# Substitutions in a nanobody directed at a Porphyromonas stress-response A/B barrel protein

The surface covered by the nanobody comprised two loops of the target, a stress-response A/B barrel domain-containing protein from Porphyromonas, together with an adjoining strand and parts of the flanking helices. It presented a mixture of charged side chains, hydrophobic groups and accessible backbone. No binding measurements enter this account; every structure and outcome was predicted by computation.

Target sequence: MALKHYVLFGFQTEISEEKKRGLLKDIQKDFHNLPEQIVELQDLRIEININPNEQYDFILIATVADLSALSIYAKHEAHQILVQKYIKPYCSLRACVDTQE

Starting nanobody: QVQLQESGGGLVQPGGSLRLSCSASGSNFSDLNMGWYRQALGKQRELVANILINGETNYIDSVKGRFTISRDNAKNMVYLQMNSLKPEDTAVYFCNARDNDFGRGNRVEDYWGQGTQVTVSS

Residues were numbered sequentially along each chain, without an antibody numbering scheme. Each mutant was made from, and compared with, the best design so far, termed the incumbent.

## D110E

Asp110, in the binder's CDR3, had no lasting contact with the target. Bearing the D110E substitution, the binder was predicted to bind more strongly, and it became the incumbent. Glu110 kept the charge on a longer side chain but likewise stayed clear of the target, so the contacts did not explain the gain.

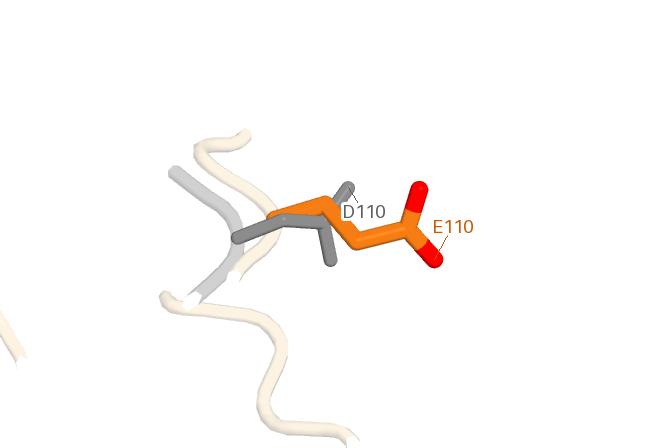
D110E, with the old side chain gray and the new one orange; target residues, blue in the close-ups, are too distant to appear here. In every panel, a dashed line is a polar contact in that particular model; the discussion ignores those that don't recur across predictions.

## N58I

Asn58, in CDR2, made no persistent contact with the target. The N58I mutant was modelled as a tighter binder than the incumbent and replaced it. Ile58 rested against target Glu14, while binder Asn50 gained a hydrogen bond to target Gln12 and binder Asp31 settled against target Lys88. The branched hydrocarbon probably suited the aliphatic stem of Glu14 better than an amide had.

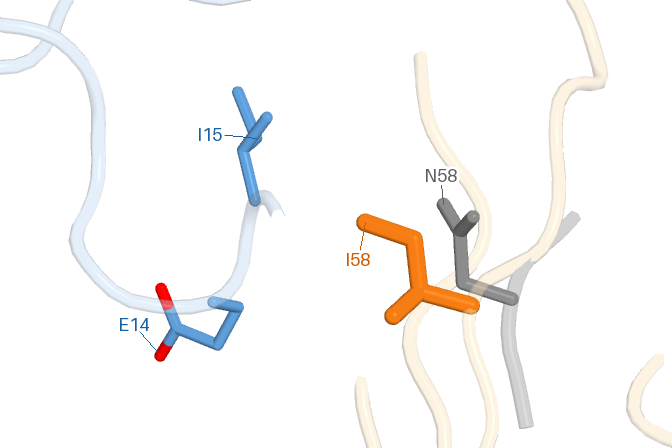
N58I with target Glu14 and Ile15.

## N33S and F102A

Asn33, in CDR1, hydrogen-bonded to target Gln12 and the backbone of Pro89, while Phe102, in CDR3, lay across target Ile87 and Cys91 through Arg94. Placed in the incumbent, N33S and F102A shifted predicted binding very unfavorably. Ser33 retained only the Gln12 bond, and Ala102 reached only Arg94. Binder Asn100 gained a bond to target Gln12 but lost its bond to the Cys91 backbone, and binder Asn106 released target Arg94. Either truncation could have been responsible.

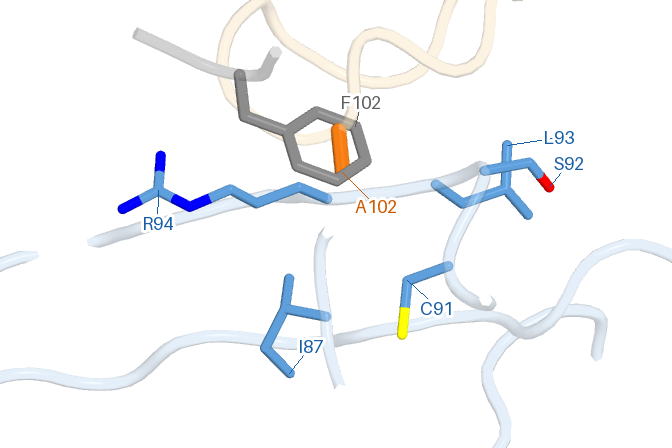
F102A with target Ile87, Cys91, Ser92, Leu93 and Arg94.

## V108L

Val108, in CDR3, leaned on target Ser92. In the model, V108L appeared to leave the binder no better or worse at binding, and the incumbent was retained. Leu108 touched the same serine, although binder Asp31 no longer nestled against target Lys88. The larger side chain apparently found no additional surface to bury.

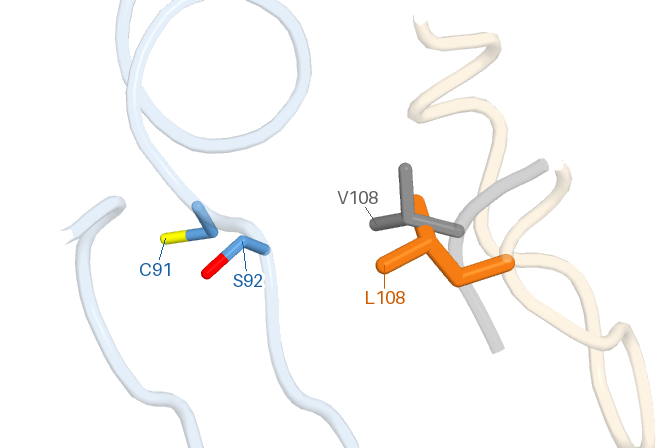
V108L with target Cys91 and Ser92.

## G103D and E109Y

Neither Gly103 nor Glu109, both in CDR3, engaged the target consistently. With G103D and E109Y, the binder was expected to bind with essentially unchanged strength, and the pair was not kept. Asp103 and Tyr109 also remained disengaged. Both positions seemed peripheral, although opposing effects could have cancelled.

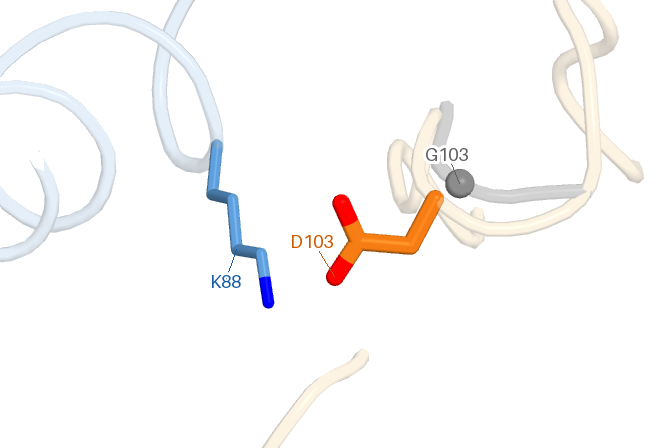
G103D with target Lys88.

## N54R

Asn54, in CDR2, hydrogen-bonded to target Tyr90. The N54R mutant was computed to be a much looser binder than the incumbent. Arg54 lay against target Pro89 without the tyrosine bond, and binder Asn50 and Ile58 lost their contacts with target Gln12 and Glu14, respectively. A compact hydrogen-bonding group here probably helped to seat the whole of CDR2.

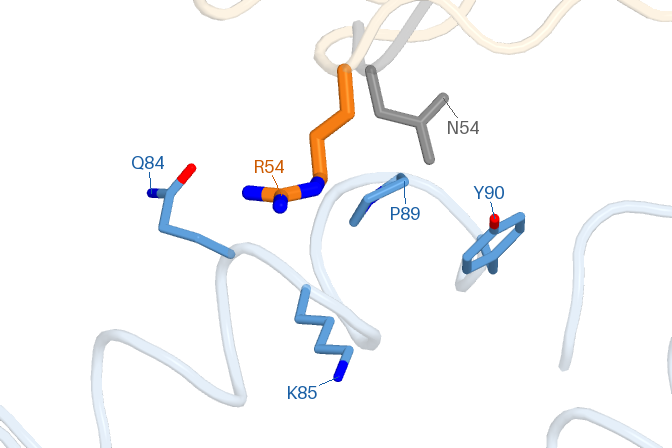
N54R with target Gln84, Lys85, Pro89 and Tyr90.

## N33F

Binder Asn33 linked the two target loops through Gln12 and the Pro89 backbone. Introduced alone into the incumbent, N33F moved predicted binding sharply in the unfavorable direction. Phe33 pressed against Gln12 but could form neither hydrogen bond. The salt bridge from binder Asp31 to target Lys88 disappeared, as did the contacts of binder Phe102 with target Ile87 and binder Asn106 with target Arg94. A bulky ring seemed poorly suited to this polar site.

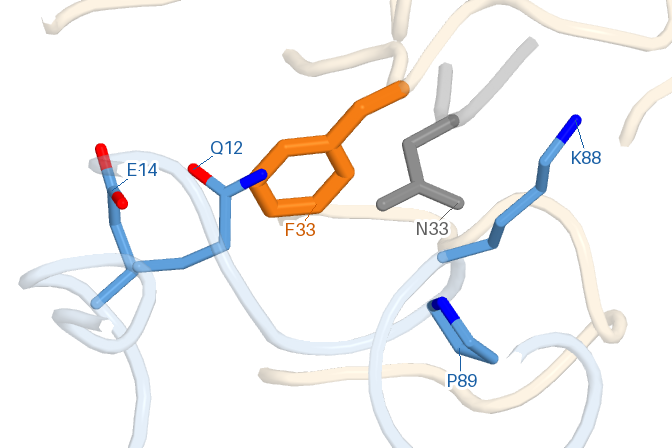
N33F with target Gln12, Glu14, Lys88 and Pro89.

## N106Q

Asn106, in CDR3, hydrogen-bonded to target Arg94 and lay against it and Ala95. N106Q appeared to leave modelled binding about as it was, and was not adopted. Gln106 stayed against Arg94, now bonding backbone to backbone, while binder Phe102 slipped off target Ile87. One mode of attachment to the strand may simply have replaced another.

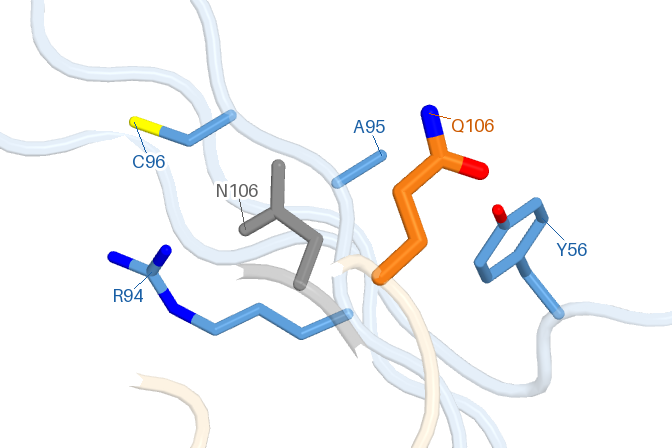
N106Q with target Tyr56, Arg94, Ala95 and Cys96.

## N33R and F102I

Binder Asn33 bonded to target Gln12 and Pro89, and binder Phe102 covered target Ile87 and Cys91 through Arg94. Carrying N33R and F102I, the binder was predicted to bind less strongly. Arg33 exchanged its hydrogen bonds for a salt bridge to target Glu14, and Ile102 reached target Phe9 but left Ile87 and Leu93. Binder Asp31 and Asn50 lost their holds on target Lys88 and Gln12. The new contacts seemingly failed to compensate, though the two substitutions could not be separated.

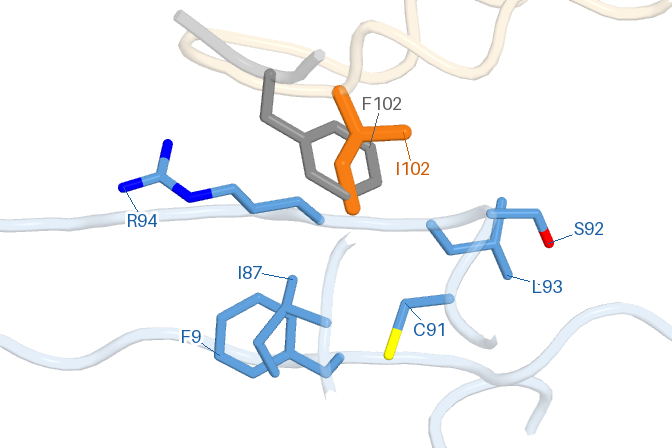
F102I with target Phe9, Ile87, Cys91, Ser92, Leu93 and Arg94.

## R98M

Arg98, in CDR3, formed a salt bridge with target Glu14. The R98M mutant was modelled as a weaker binder than the incumbent. Met98 found no stable partner, binder Asp31 parted from target Lys88, and binder Asn33 traded target Gln12 for the Lys88 backbone. Methionine offered length without charge, suggesting that the pairing with Glu14 mattered.

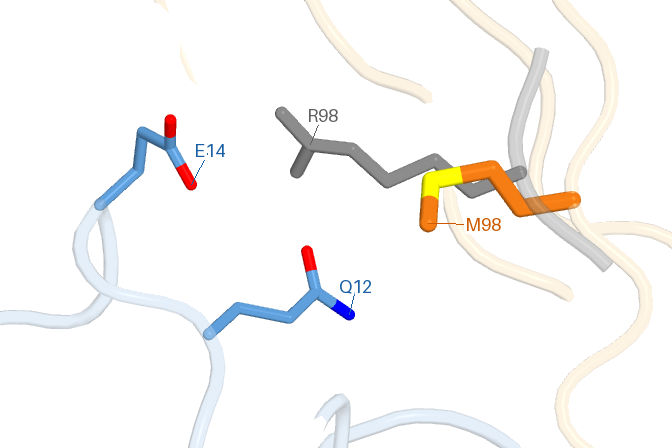
R98M with target Gln12 and Glu14.

## N100D

Asn100, in CDR3, lay against target Lys88 and hydrogen-bonded to the backbones of Lys88 and Cys91. Set into the incumbent, N100D shifted computed binding strongly for the worse. Asp100 only grazed those residues, and the links from binder Asn33 to target Gln12 and binder Arg98 to target Glu14 were lost. Aspartate resembles asparagine in shape but cannot donate side-chain hydrogen bonds, so it probably confronted backbone carbonyls with an unsatisfied negative charge.

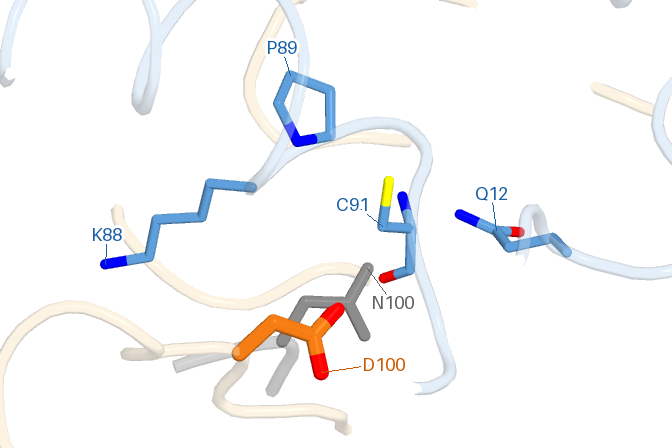
N100D with target Gln12, Lys88, Pro89 and Cys91.

## E56Y and R98E

Glu56, in CDR2, formed a salt bridge with target Lys19 and both hydrogen-bonded to and rested on target Tyr90; binder Arg98 paired with target Glu14. In the model, E56Y and R98E appeared to leave the binder far worse at binding. The mutant could not be placed reliably, so its contacts were unknown. Removing both salt bridges and bringing an acid near Glu14 offered a plausible explanation, without showing which substitution cost more.

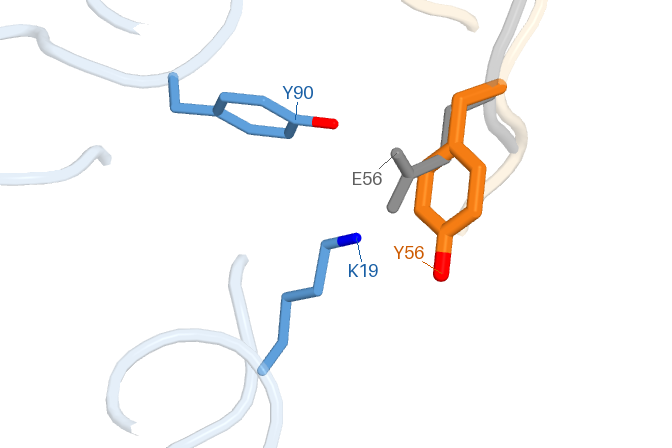
E56Y with target Lys19 and Tyr90, the mutant being superimposed on the earlier design's pose.

## D99T and E109Y

Asp99 and Glu109, in CDR3, both lacked a regular partner on the target. Bearing D99T and E109Y, the binder was predicted to bind more strongly, and this mutant became the incumbent. Thr99 hydrogen-bonded to target Lys88, as did the backbone of binder Asn100, while binder Asp31 gave up its salt bridge to that lysine. Binder Phe102 extended to target Phe9, and Tyr109 remained unengaged. These contacts pointed toward Thr99, but neither substitution was examined alone.

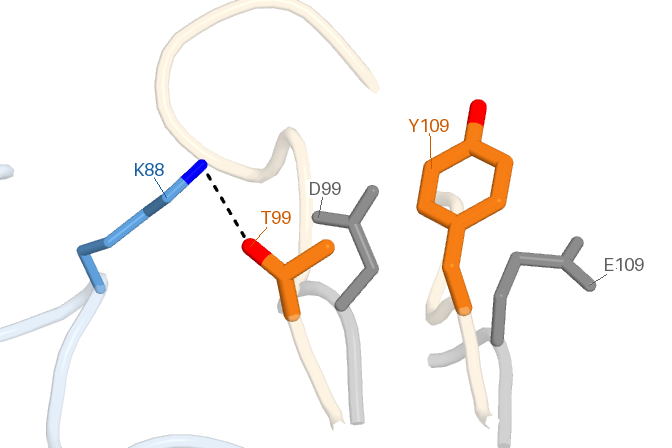
D99T and E109Y with target Lys88.

## L52N

Leu52, in CDR2, rested on target Tyr90. The L52N mutant was expected to bind much more loosely than the new incumbent. Asn52 lay against target Pro89 instead. Binder Asn33 lost both its usual bonds and turned to the target Lys88 backbone, and binder Asn50 released target Gln12. Hydrophobic contact with the tyrosine probably held the neighboring polar network in register.

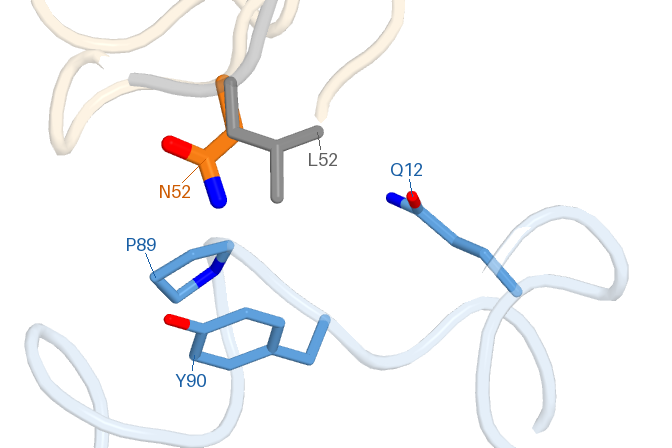
L52N with target Gln12, Pro89 and Tyr90.

## N33F with Thr99 and Tyr109 present

In the updated incumbent, binder Asn33 still bonded to target Gln12 and the Pro89 backbone. N33F, placed in this background, shifted predicted binding very unfavorably. No dependable binding geometry emerged from which to read contacts. The additional bonds to target Lys88 apparently could not offset the loss of the amide.

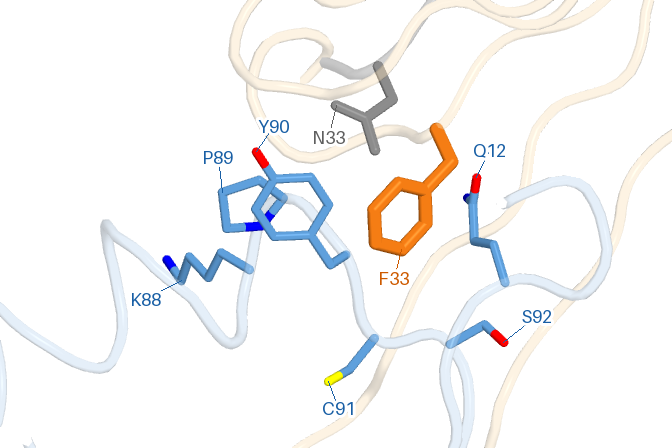
N33F with target Gln12, Lys88, Pro89, Tyr90, Cys91 and Ser92.

## N54L and G103W

Binder Asn54 hydrogen-bonded to target Tyr90, and binder Gly103 now brushed target His79, Gln80 and Val83. Together, N54L and G103W appeared to leave the modelled binder much worse at binding. Leu54 lay against target Pro89, as Arg54 had, and Trp103 made no sustained contact. The recurring loss of the Tyr90 bond implicated position 54, although the tryptophan may have contributed.

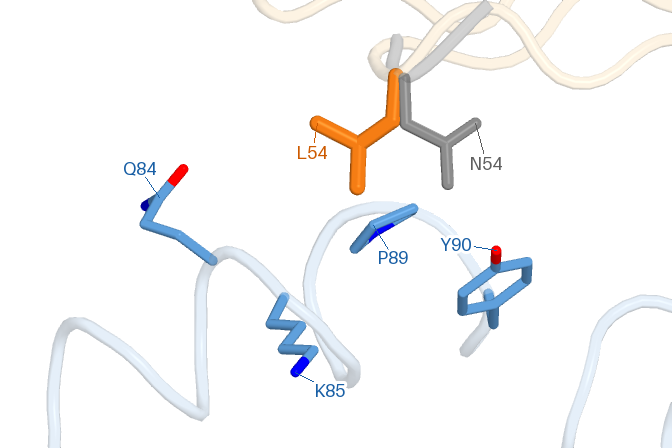
N54L with target Gln84, Lys85, Pro89 and Tyr90.

## The design carrying N58I, D99T, E109Y and D110E

The best design overall combined these four substitutions. Its predicted binding was far better than that of the starting nanobody, and its interface was modelled with confidence.

Final sequence: QVQLQESGGGLVQPGGSLRLSCSASGSNFSDLNMGWYRQALGKQRELVANILINGETIYIDSVKGRFTISRDNAKNMVYLQMNSLKPEDTAVYFCNARTNDFGRGNRVYEYWGQGTQVTVSS

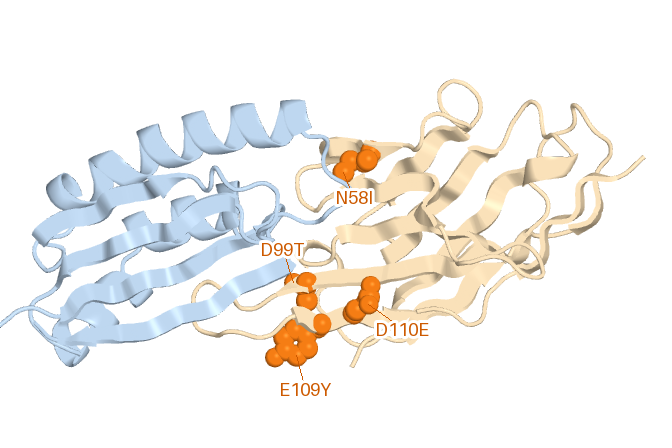
The final complex, with the target pale blue, the binder pale orange and the side chains that differ from the start shown as orange spheres.

## What the predictions favored at this surface

At the center of the interface, the predictions favored small neutral amides: binder Asn33 for target Gln12 and the Pro89 backbone, Asn54 for target Tyr90, and Asn100 for the target Lys88 and Cys91 backbones. They also favored hydrophobic side chains alongside, with binder Leu52 on target Tyr90 and Ile58 against target Glu14 and Ile15, and a positive charge at binder position 98 facing Glu14.

On evidence from paired substitutions only, they supported an aromatic ring at binder position 102 over the target strand, an acid at 56 for target Lys19, and threonine at 99 for target Lys88. Binder positions 106 and 108 tolerated conservative changes, and the preference for Glu110 remained unexplained. The changes to avoid, by these predictions, were bulky side chains at binder positions 33 and 54, a polar residue at 52, an acid at 100, and removal of the positive charge at 98.